# Substitutions in a nanobody directed at Amycolatopsis australiensis RidA

The starting design was a 116-residue nanobody (VHH), modelled against two helices and an adjoining loop of the enamine deaminase RidA from Amycolatopsis australiensis. All structures and binding changes described here were computed, not measured.

Target sequence: MVTIERQNPPGLHTPPGYHHVTTTTARRTVYLAGQCPLSPAGEVVAGGLARQVAQVASNTAAALAAAGATPADVVRTVIYVVTTERETLSEVWAQLTTSEIAEAFTSASTLLGVAQLGYPGQLVELEVTAALD

Starting binder sequence: QVQLVESGGGLVQPGGRLRLSCAASGFTFPIFEMQWYRQSPGTERELVAAIGAFSGRTDYGDSVKGRFTISRDNAKTTVYLEMNSLKPEDTATYYCSAFNMKADYWGRGTQVTVSS

Folding the sequences together gives this model.
């Protein structure tokens, strides 16, 4: 019995690591709040976008672990980046897919440039849904 | 052994210019984001400029935007900071940093002093 199934149907393009379709029959759905690049002290971390992505990855790993999940249990991601530049989106994708939560991005994933995020100075946010039995 | 060696600091008058260099060795330079930080005594270090590993995307601290330019030369494994229209508040030790998801390297710094 397969609890999470990832598929790239014929007739759709080959994606760079994610799958077009993620299906689950798991009994529990874990919704993470949008993970922001805040330190435990509640401040947006210094060091620009690259360091903010690292903090979001760490915070997401911690939030998943608190729910008893791992990155492999993720079924959906939405990645928000404050940018008007396509190249910045590609760099964030490369960082996340080499991070400690890289497996999360094999699921159904969306990558967006946005005008602003909620905390002053915030450049990245990650929305994650996981499935557990 | 990883090394980041900053150079090009010194004493300069207000309105002057300097070019900092950071020579890197001992790691795969092209896959690292390169950053410049600065710190004055009694303050926290702050990001001055960053340049991305793949895209060449640049970011600048608000107080230096329009005056400073970061660049990199992957063939020479060197990152640069062009500093124009220098002000006394730019006085600090400037540090080079190399960062990716696996590693976070720092140089020892070079002093920039902007004074009449």
């Amino acid at each position: 019995m397969v609890t999470i199934e990832r598929q790239n149907p014929p007739g759709l393009h080959t994606p760079p690591g994610y799958h077009h379709v993620t299906t689950t029959t798991a009994r529990r759905t874990v919704y993470l709040a949008g993970q922001c690049p805040l330190s435990p002290a509640g401040e947006v971390v210094a060091g620009g976008l690259a360091r903010q992505v690292a903090q979001v990855a760490s915070n997401t790993a911690a939030a998943l672990a608190a729910a008893g999940a791992t990155p492999a249990d993720v079924v959906r991601t939405v990645i928000y980046v404050v940018t008007t530049e396509r190249e910045t989106l590609s760099e964030v994708w490369a960082q996340l897919t080499t991070s400690e939560i890289a497996e999360a991005f094999t699921s159904a994933s969306t990558l967006l440039g946005v005008a602003q995020l909620g905390y002053p100075g915030q450049l990245v946010e990650l929305e994650v849904t996981a499935a557990l039995d | 052994q990883v090394q980041l060696v900053e150079s090009g600091g010194g004493l300069v008058q207000p309105g002057g210019r300097l070019r900092l260099s950071c020579a890197a060795s001992g790691f795969t330079f092209p896959i690292f984001e390169m950053q410049w930080y600065r710190q004055s005594p009694g303050t926290e270090r702050e990001l001055v400029a960053a340049i991305g590993a793949f895209s060449g995307r640049t970011d600048y601290g608000d107080s230096v935007k329009g005056r400073f330019t970061i660049s990199r030369d992957n063939a020479k494994t060197t990152v640069y900071l062009e500093m124009n229209s220098l002000k006394p508040e730019d006085t600090a030790t400037y540090y080079c940093s190399a960062f990716n998801m696996k590693a976070d390297y720092w140089g020892r710094g070079t002093q920039v002093t902007v004074s009449s």

Residues are numbered sequentially along each chain, not by an antibody scheme. The target's Arg51 formed a salt bridge with binder Asp104 and hydrogen bonds with binder Gln35, Tyr37 and Ser97. Binder Phe99, in CDR3, lay against the helix bearing that arginine, while framework residues Tyr37 and Leu47 covered Gly47 in the target's preceding loop. In CDR2, binder Ala53 and Ser55 hydrogen-bonded to target Glu91 on the second helix.

## 1. M101Y

Binder Met101, in CDR3, rested against target Ala54, Gln95 and Ser99. The M101Y variant was predicted to perform worse against the target than the starting design, which was retained. No reliable binding pose emerged, possibly because a rigid aromatic ring was harder to accommodate than flexible methionine.

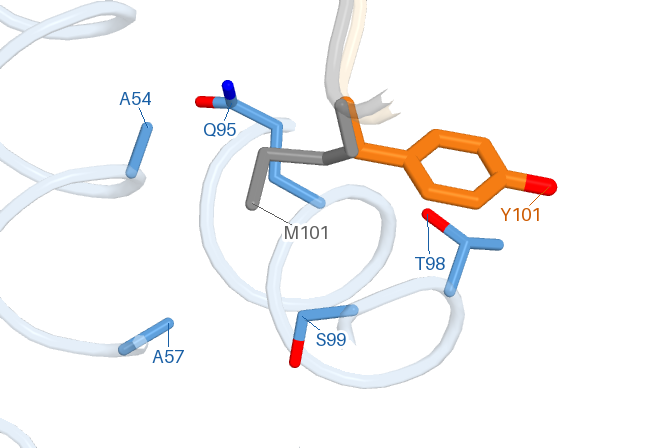
M101Y is laid onto the earlier design's pose, with the old side chain in gray, the new one in orange, and target Ala54, Gln95, Thr98 and Ser99 in blue. In every panel, a dashed line is a polar contact in that particular model; the text follows the consensus of the predictions, so the two can differ.

## 2. P30S

Binder Pro30, in CDR1, had no persistent contact with the target. After P30S, the binder was expected to hold on more tightly, and this variant became the working design. Serine made no lasting contact either, although binder Met101 now also reached target Thr98. Removing proline may have relaxed the loop, but the contacts alone did not explain the gain.

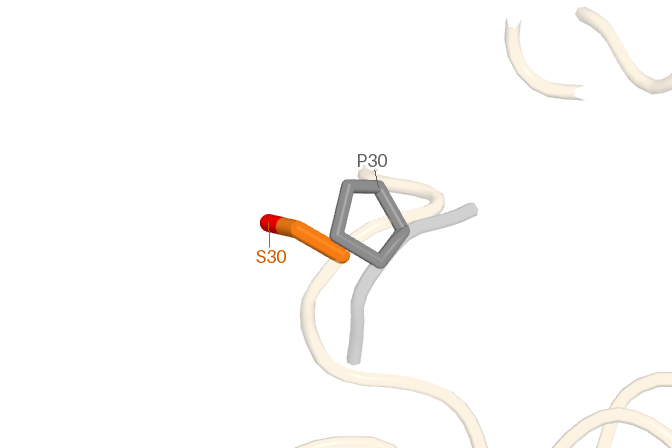
P30S is shown with no target residue near enough to be drawn.

## 3. E33Y

Binder Glu33, in CDR1, sat near another negative charge, target Glu91. With E33Y, predicted affinity fell sharply, and glutamate was kept. The variant could not be placed on the target with confidence. Any relief of charge repulsion was apparently outweighed by the bulk of the ring or the loss of the carboxylate.

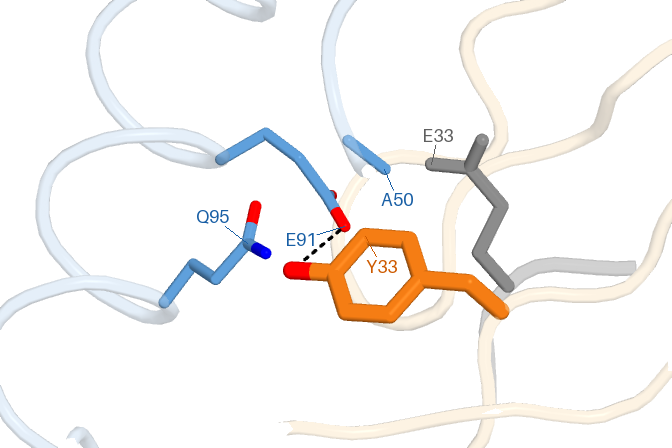
E33Y is shown with target Ala50, Glu91 and Gln95.

## 4. M101G

In the working design, binder Met101 contacted target Ala54, Gln95, Thr98 and Ser99. When M101G was made, computed affinity climbed, and the substitution was carried forward.

Glycine only grazed target Gln95, and the binder shifted. Binder Glu33 left the vicinity of target Glu91, settled against Gly48 and hydrogen-bonded to the backbone of Leu49 and Ala50. Binder Tyr37 lost its contact with target Gly47, as did binder Phe54 with target Ala94. Removing the side chain probably allowed a better seating, worth more than the packing given up.

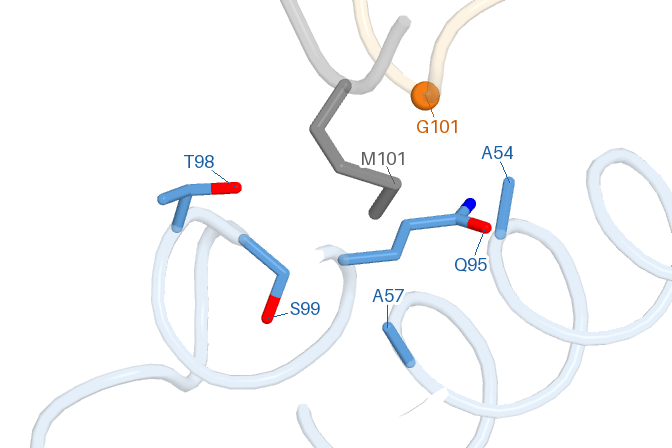
M101G is shown with target Ala54, Gln95, Thr98 and Ser99.

## 5. F99W

Binder Phe99 lay across target Ala50, Arg51 and Ala54. The F99W variant was predicted to leave the binder much less able to bind and was dropped. It yielded no dependable pose, suggesting that the larger indole did not fit the space beside this helix.

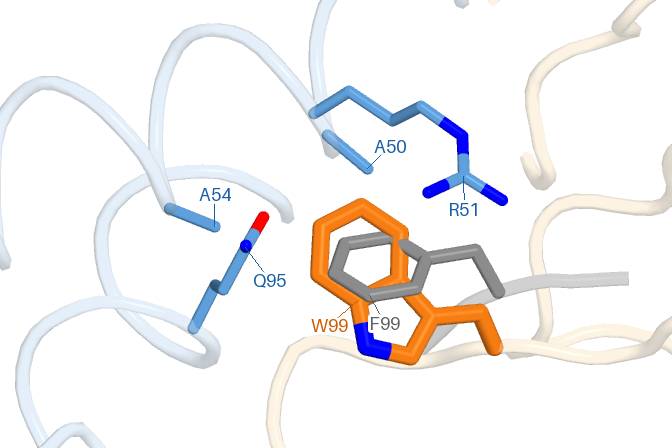
F99W is shown with target Ala50, Arg51, Ala54 and Gln95.

## 6. F99I

Isoleucine was next substituted for the same ring over target Ala50, Arg51 and Ala54. Carrying F99I, the nanobody was modelled as a weaker binder than the working design, so phenylalanine stayed.

Isoleucine touched target Ala50 and Arg51 but not Ala54. Binder Glu33 also lost its hydrogen bonds to the target backbone and returned toward target Glu91, reversing changes that had accompanied M101G. The phenyl ring may therefore have helped maintain the new seating.

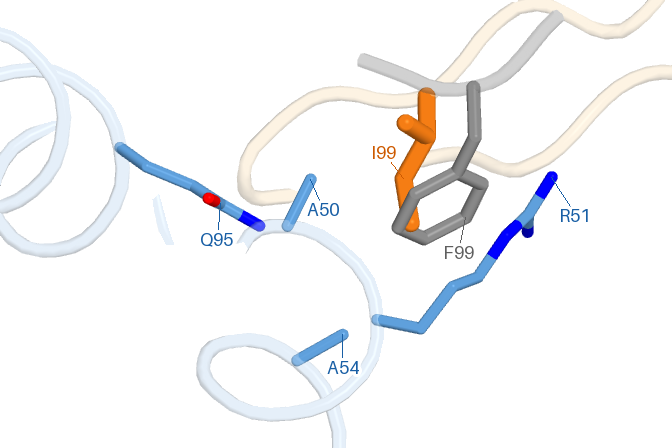
F99I is shown with target Ala50, Arg51, Ala54 and Gln95.

## 7. F54Q

Binder Phe54, in CDR2, leaned on target Ser90 and Glu91, and its backbone hydrogen-bonded to the latter. The F54Q variant was predicted to outperform the working design and replaced it. Glutamine kept the backbone bond without the ring's packing, and binder Ser55 added a backbone bond to target Glu91. A flexible polar side chain may have let the loop close more snugly around that carboxylate.

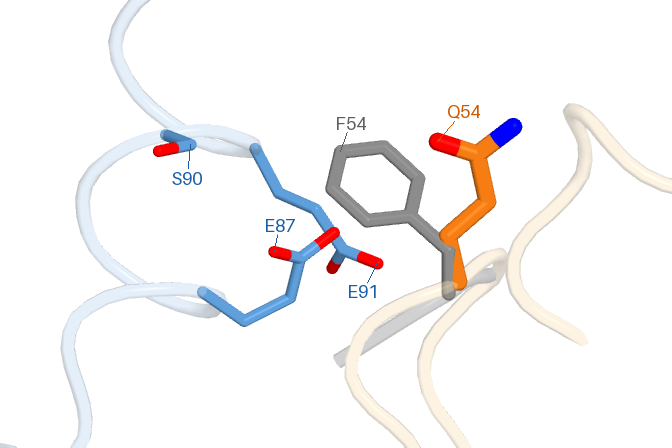
F54Q is shown with target Glu87, Ser90 and Glu91.

## 8. D59Y

Binder Asp59, in CDR2, made only glancing contact with target Leu49 and Leu123. After D59Y, the binder was expected to hold the target more loosely than the working design did, and the variant was set aside. Tyrosine pressed against target Gly48 and both leucines, so the added contacts offered no explanation for the decline.

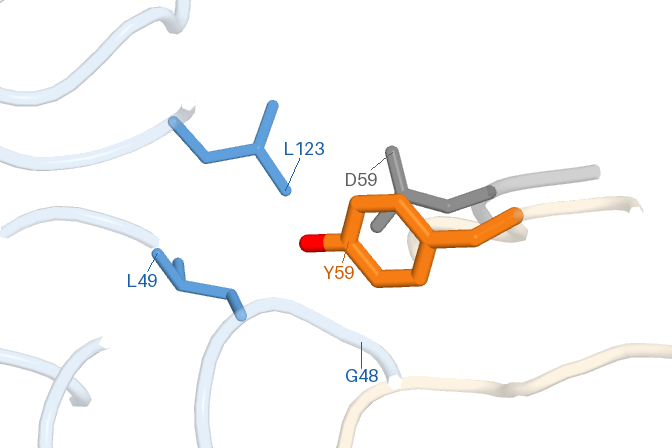
D59Y is shown with target Gly48, Leu49 and Leu123.

## 9. D59Q

The same aspartate, at the fringe of target Leu49 and Leu123, was changed to glutamine. With D59Q, modelled affinity fell, and aspartate was retained. Glutamine hydrogen-bonded to the backbone of target Gly47, while binder Ser55 and Arg57 gained contacts with target Thr88 and Leu123, respectively. Both replacements at this position removed a negative charge, which may have mattered more than the contacts they added.

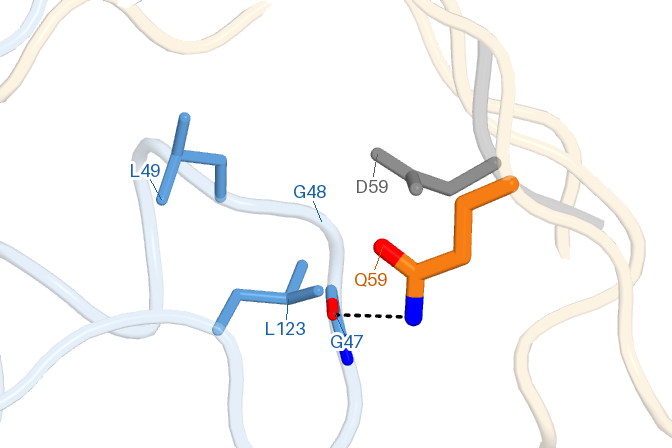
D59Q is shown with target Gly47, Gly48, Leu49 and Leu123.

## 10. E33D

Binder Glu33 now lay against target Gly48 and Ala50 and hydrogen-bonded to the backbone of Leu49 and Ala50. When E33D was made, predicted affinity dropped steeply, and the variant was discarded. No convincing pose was found. Target Leu49 and Ala50 begin a helix, where exposed backbone NH groups suit a carboxylate. Aspartate, one methylene shorter, probably could not reach them.

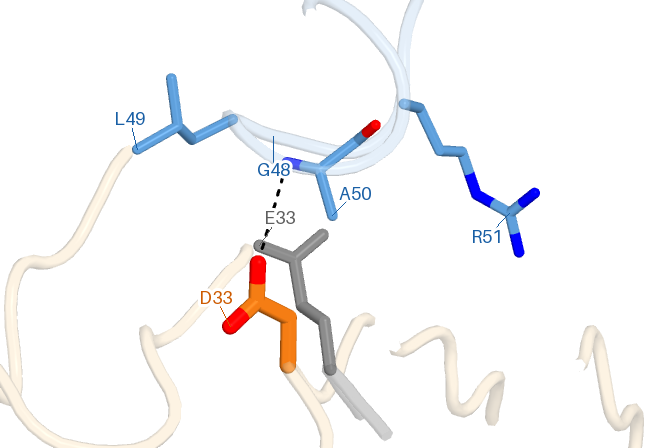
E33D is shown with target Gly48, Leu49, Ala50 and Arg51.

## 11. R57N

Binder Arg57, in CDR2, ran alongside target Leu49 and hydrogen-bonded to the backbone of target Val82. The R57N variant was computed to be far less able to bind and was not kept. Its placement was uncertain. Asparagine likely lacked the length to cover the leucine and reach the strand carrying Val82.

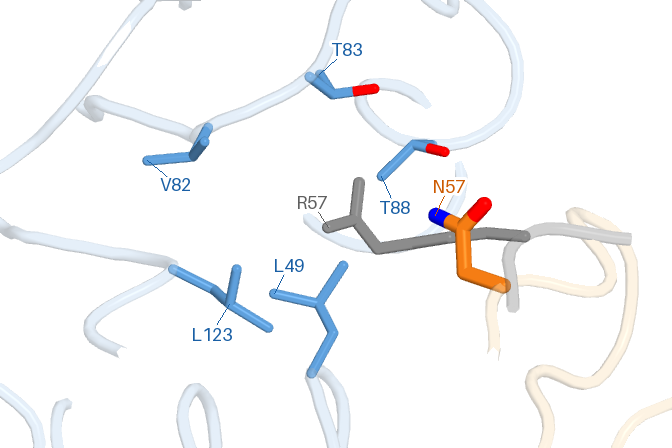
R57N is shown with target Leu49, Val82, Thr83, Thr88 and Leu123.

## 12. E33G

This substitution removed the binder side chain that touched target Gly48 and bonded to the backbone of Leu49 and Ala50. Carrying E33G, the nanobody was predicted to be a much weaker binder than the working design, which stood unchanged.

Glycine made no consistent contact. Binder Tyr37 also lost its hold on target Ala46, and binder Gln54 its backbone bond to target Glu91. The glutamate thus appeared to steady the interface beyond its own partners.

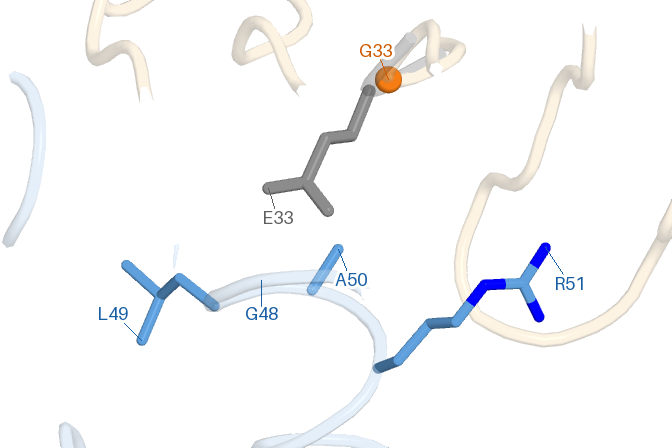
E33G is shown with target Gly48, Leu49, Ala50 and Arg51.

## 13. G101R

Binder Gly101 only brushed target Gln95. Against the target, the G101R variant was predicted to perform far worse than the working design, and glycine remained. Arginine did lie against target Thr98 and hydrogen-bond to it. Taken with methionine and tyrosine, this suggested that a large side chain here cost more in overall fit than its contacts repaid.

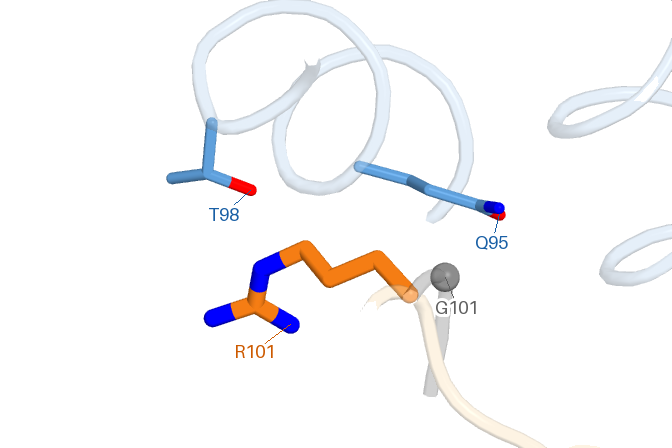
G101R is shown with target Gln95 and Thr98.

## 14. G52L

Binder Gly52, in CDR2, had marginal contact with target Glu91. After G52L, the binder was expected to grip the target more tightly, and the substitution joined the working design.

Leucine nestled against target Leu49, Ala50 and Glu91. Binder Gln54 gained packing against target Glu91, and binder Ser55 a hydrogen bond to target Thr88. The hydrophobic side chain probably filled a gap between the two helices and braced CDR2.

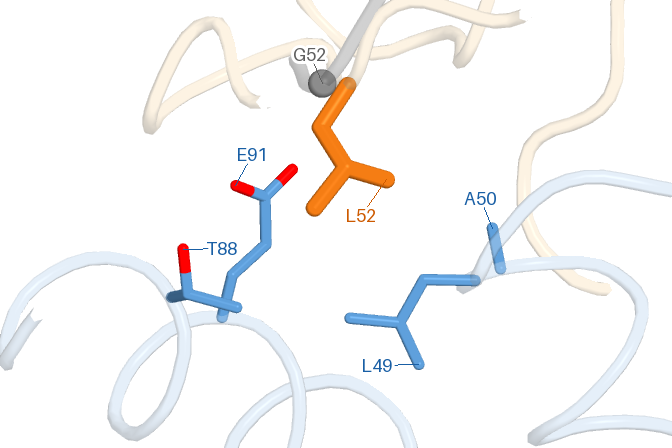
G52L is shown with target Leu49, Ala50, Thr88 and Glu91.

## 15. F99I with Leu52 present

Binder Phe99 still covered target Ala50, Arg51 and Ala54. With F99I in this background, computed affinity fell sharply, and phenylalanine was again kept. This time no trustworthy pose was obtained. The added packing from binder Leu52 evidently could not compensate for the missing ring.

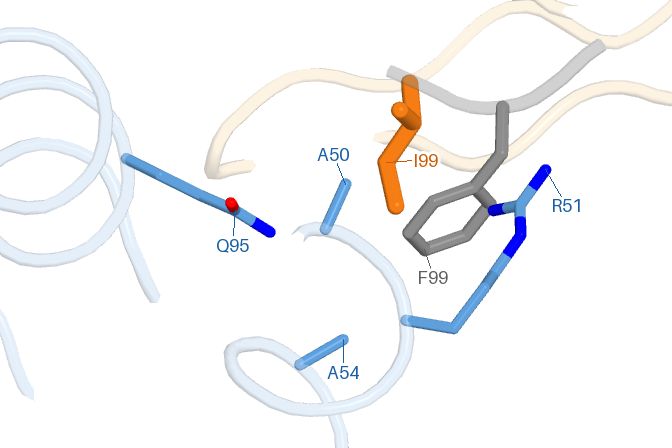
F99I is shown beside target Ala50, Arg51, Ala54 and Gln95.

## 16. L52S

Binder Leu52 bridged target Leu49, Ala50 and Glu91. When L52S was made, predicted affinity declined, so leucine stayed. Serine, like glycine, scarcely reached target Glu91. The neighbouring contacts gained with leucine disappeared, as did the backbone bond from binder Ala53 to target Glu91. This supported a need for nonpolar bulk at the position.

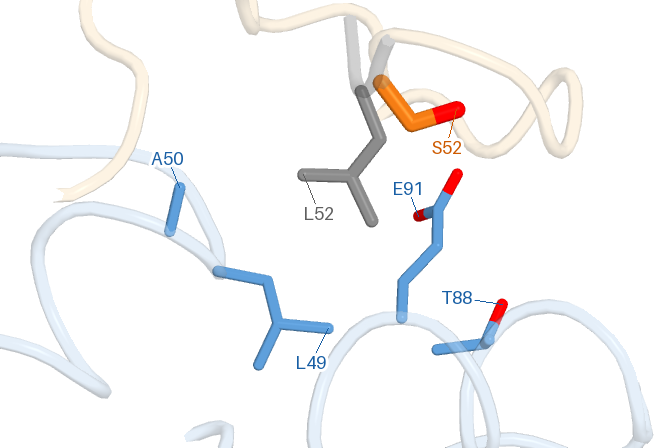
L52S is shown with target Leu49, Ala50, Thr88 and Glu91.

## 17. R57D

Binder Arg57 still contacted target Leu49 and the backbone of Val82. The R57D variant was modelled as far less able to bind and was rejected. It had no well-defined pose. Aspartate is short and cannot donate a side-chain hydrogen bond to a backbone carbonyl, and nearby acidic target residues may also have repelled it.

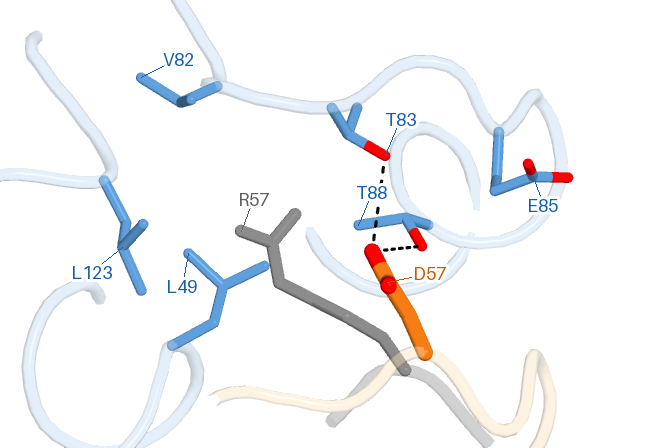
R57D is shown with target Leu49, Val82, Thr83, Glu85, Thr88 and Leu123.

## 18. R57N with Leu52 present

Asparagine again replaced the binder arginine spanning target Leu49 and Val82. Carrying R57N, the nanobody was predicted to be a far weaker binder than the working design, and arginine was retained. The pose was again unresolved. Since neutral and acidic replacements both fared badly, losing arginine's reach or positive charge was a likelier cause than repulsion alone.

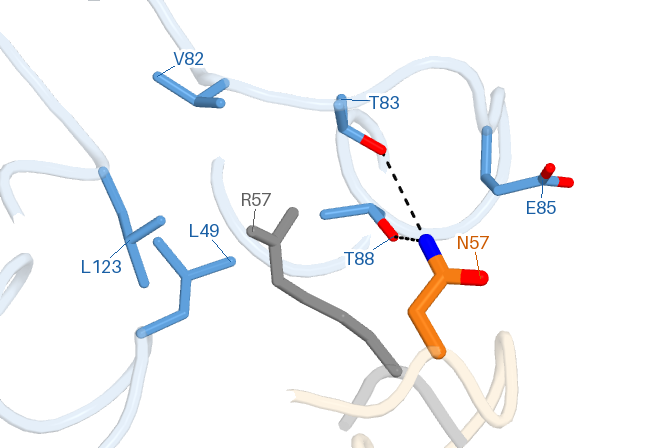
R57N is shown with target Leu49, Val82, Thr83, Glu85, Thr88 and Leu123.

## The final design and the target's preferences

The best design combined P30S, G52L, F54Q and M101G. It was predicted to bind far better than the starting design, with moderate confidence in the modelled interface.

Final binder sequence: QVQLVESGGGLVQPGGRLRLSCAASGFTFSIFEMQWYRQSPGTERELVAAILAQSGRTDYGDSVKGRFTISRDNAKTTVYLEMNSLKPEDTATYYCSAFNGKADYWGRGTQVTVSS

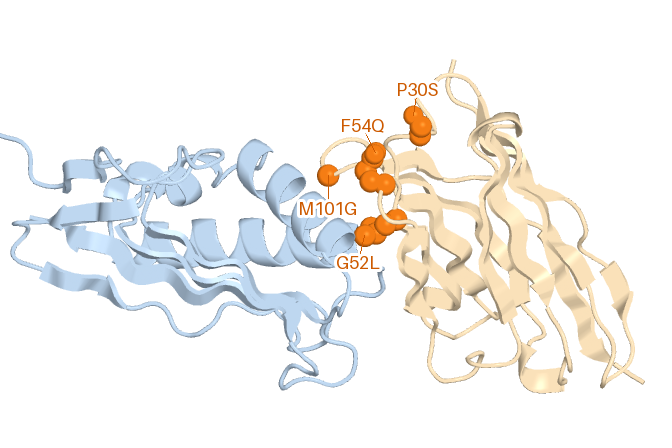
The final complex is shown with the target in pale blue, the binder in pale orange, and the side chains that differ from the start as orange spheres.

The predictions favored a binder built around the start of the target helix bearing Leu49, Ala50 and Arg51. This called for glutamate at binder position 33 to reach the backbone, phenylalanine at 99 to cover the helix, and leucine at 52 to fill the space toward target Glu91. Arginine at binder position 57 linked target Leu49 to the Val82 backbone. Binder Gln35, Tyr37, Ser97 and Asp104 supplied polar partners for target Arg51, although none was varied, and binder residues 53 to 55 offered backbone hydrogen bonds to target Glu91.

Around this core, the predictions favored serine at binder position 30, glutamine over phenylalanine at 54, aspartate at 59 and glycine at 101. They argued against shortening Glu33 or Arg57, placing a ring at 33, resizing Phe99, shrinking Leu52, and adding bulk at 59 or 101 merely to gain contacts.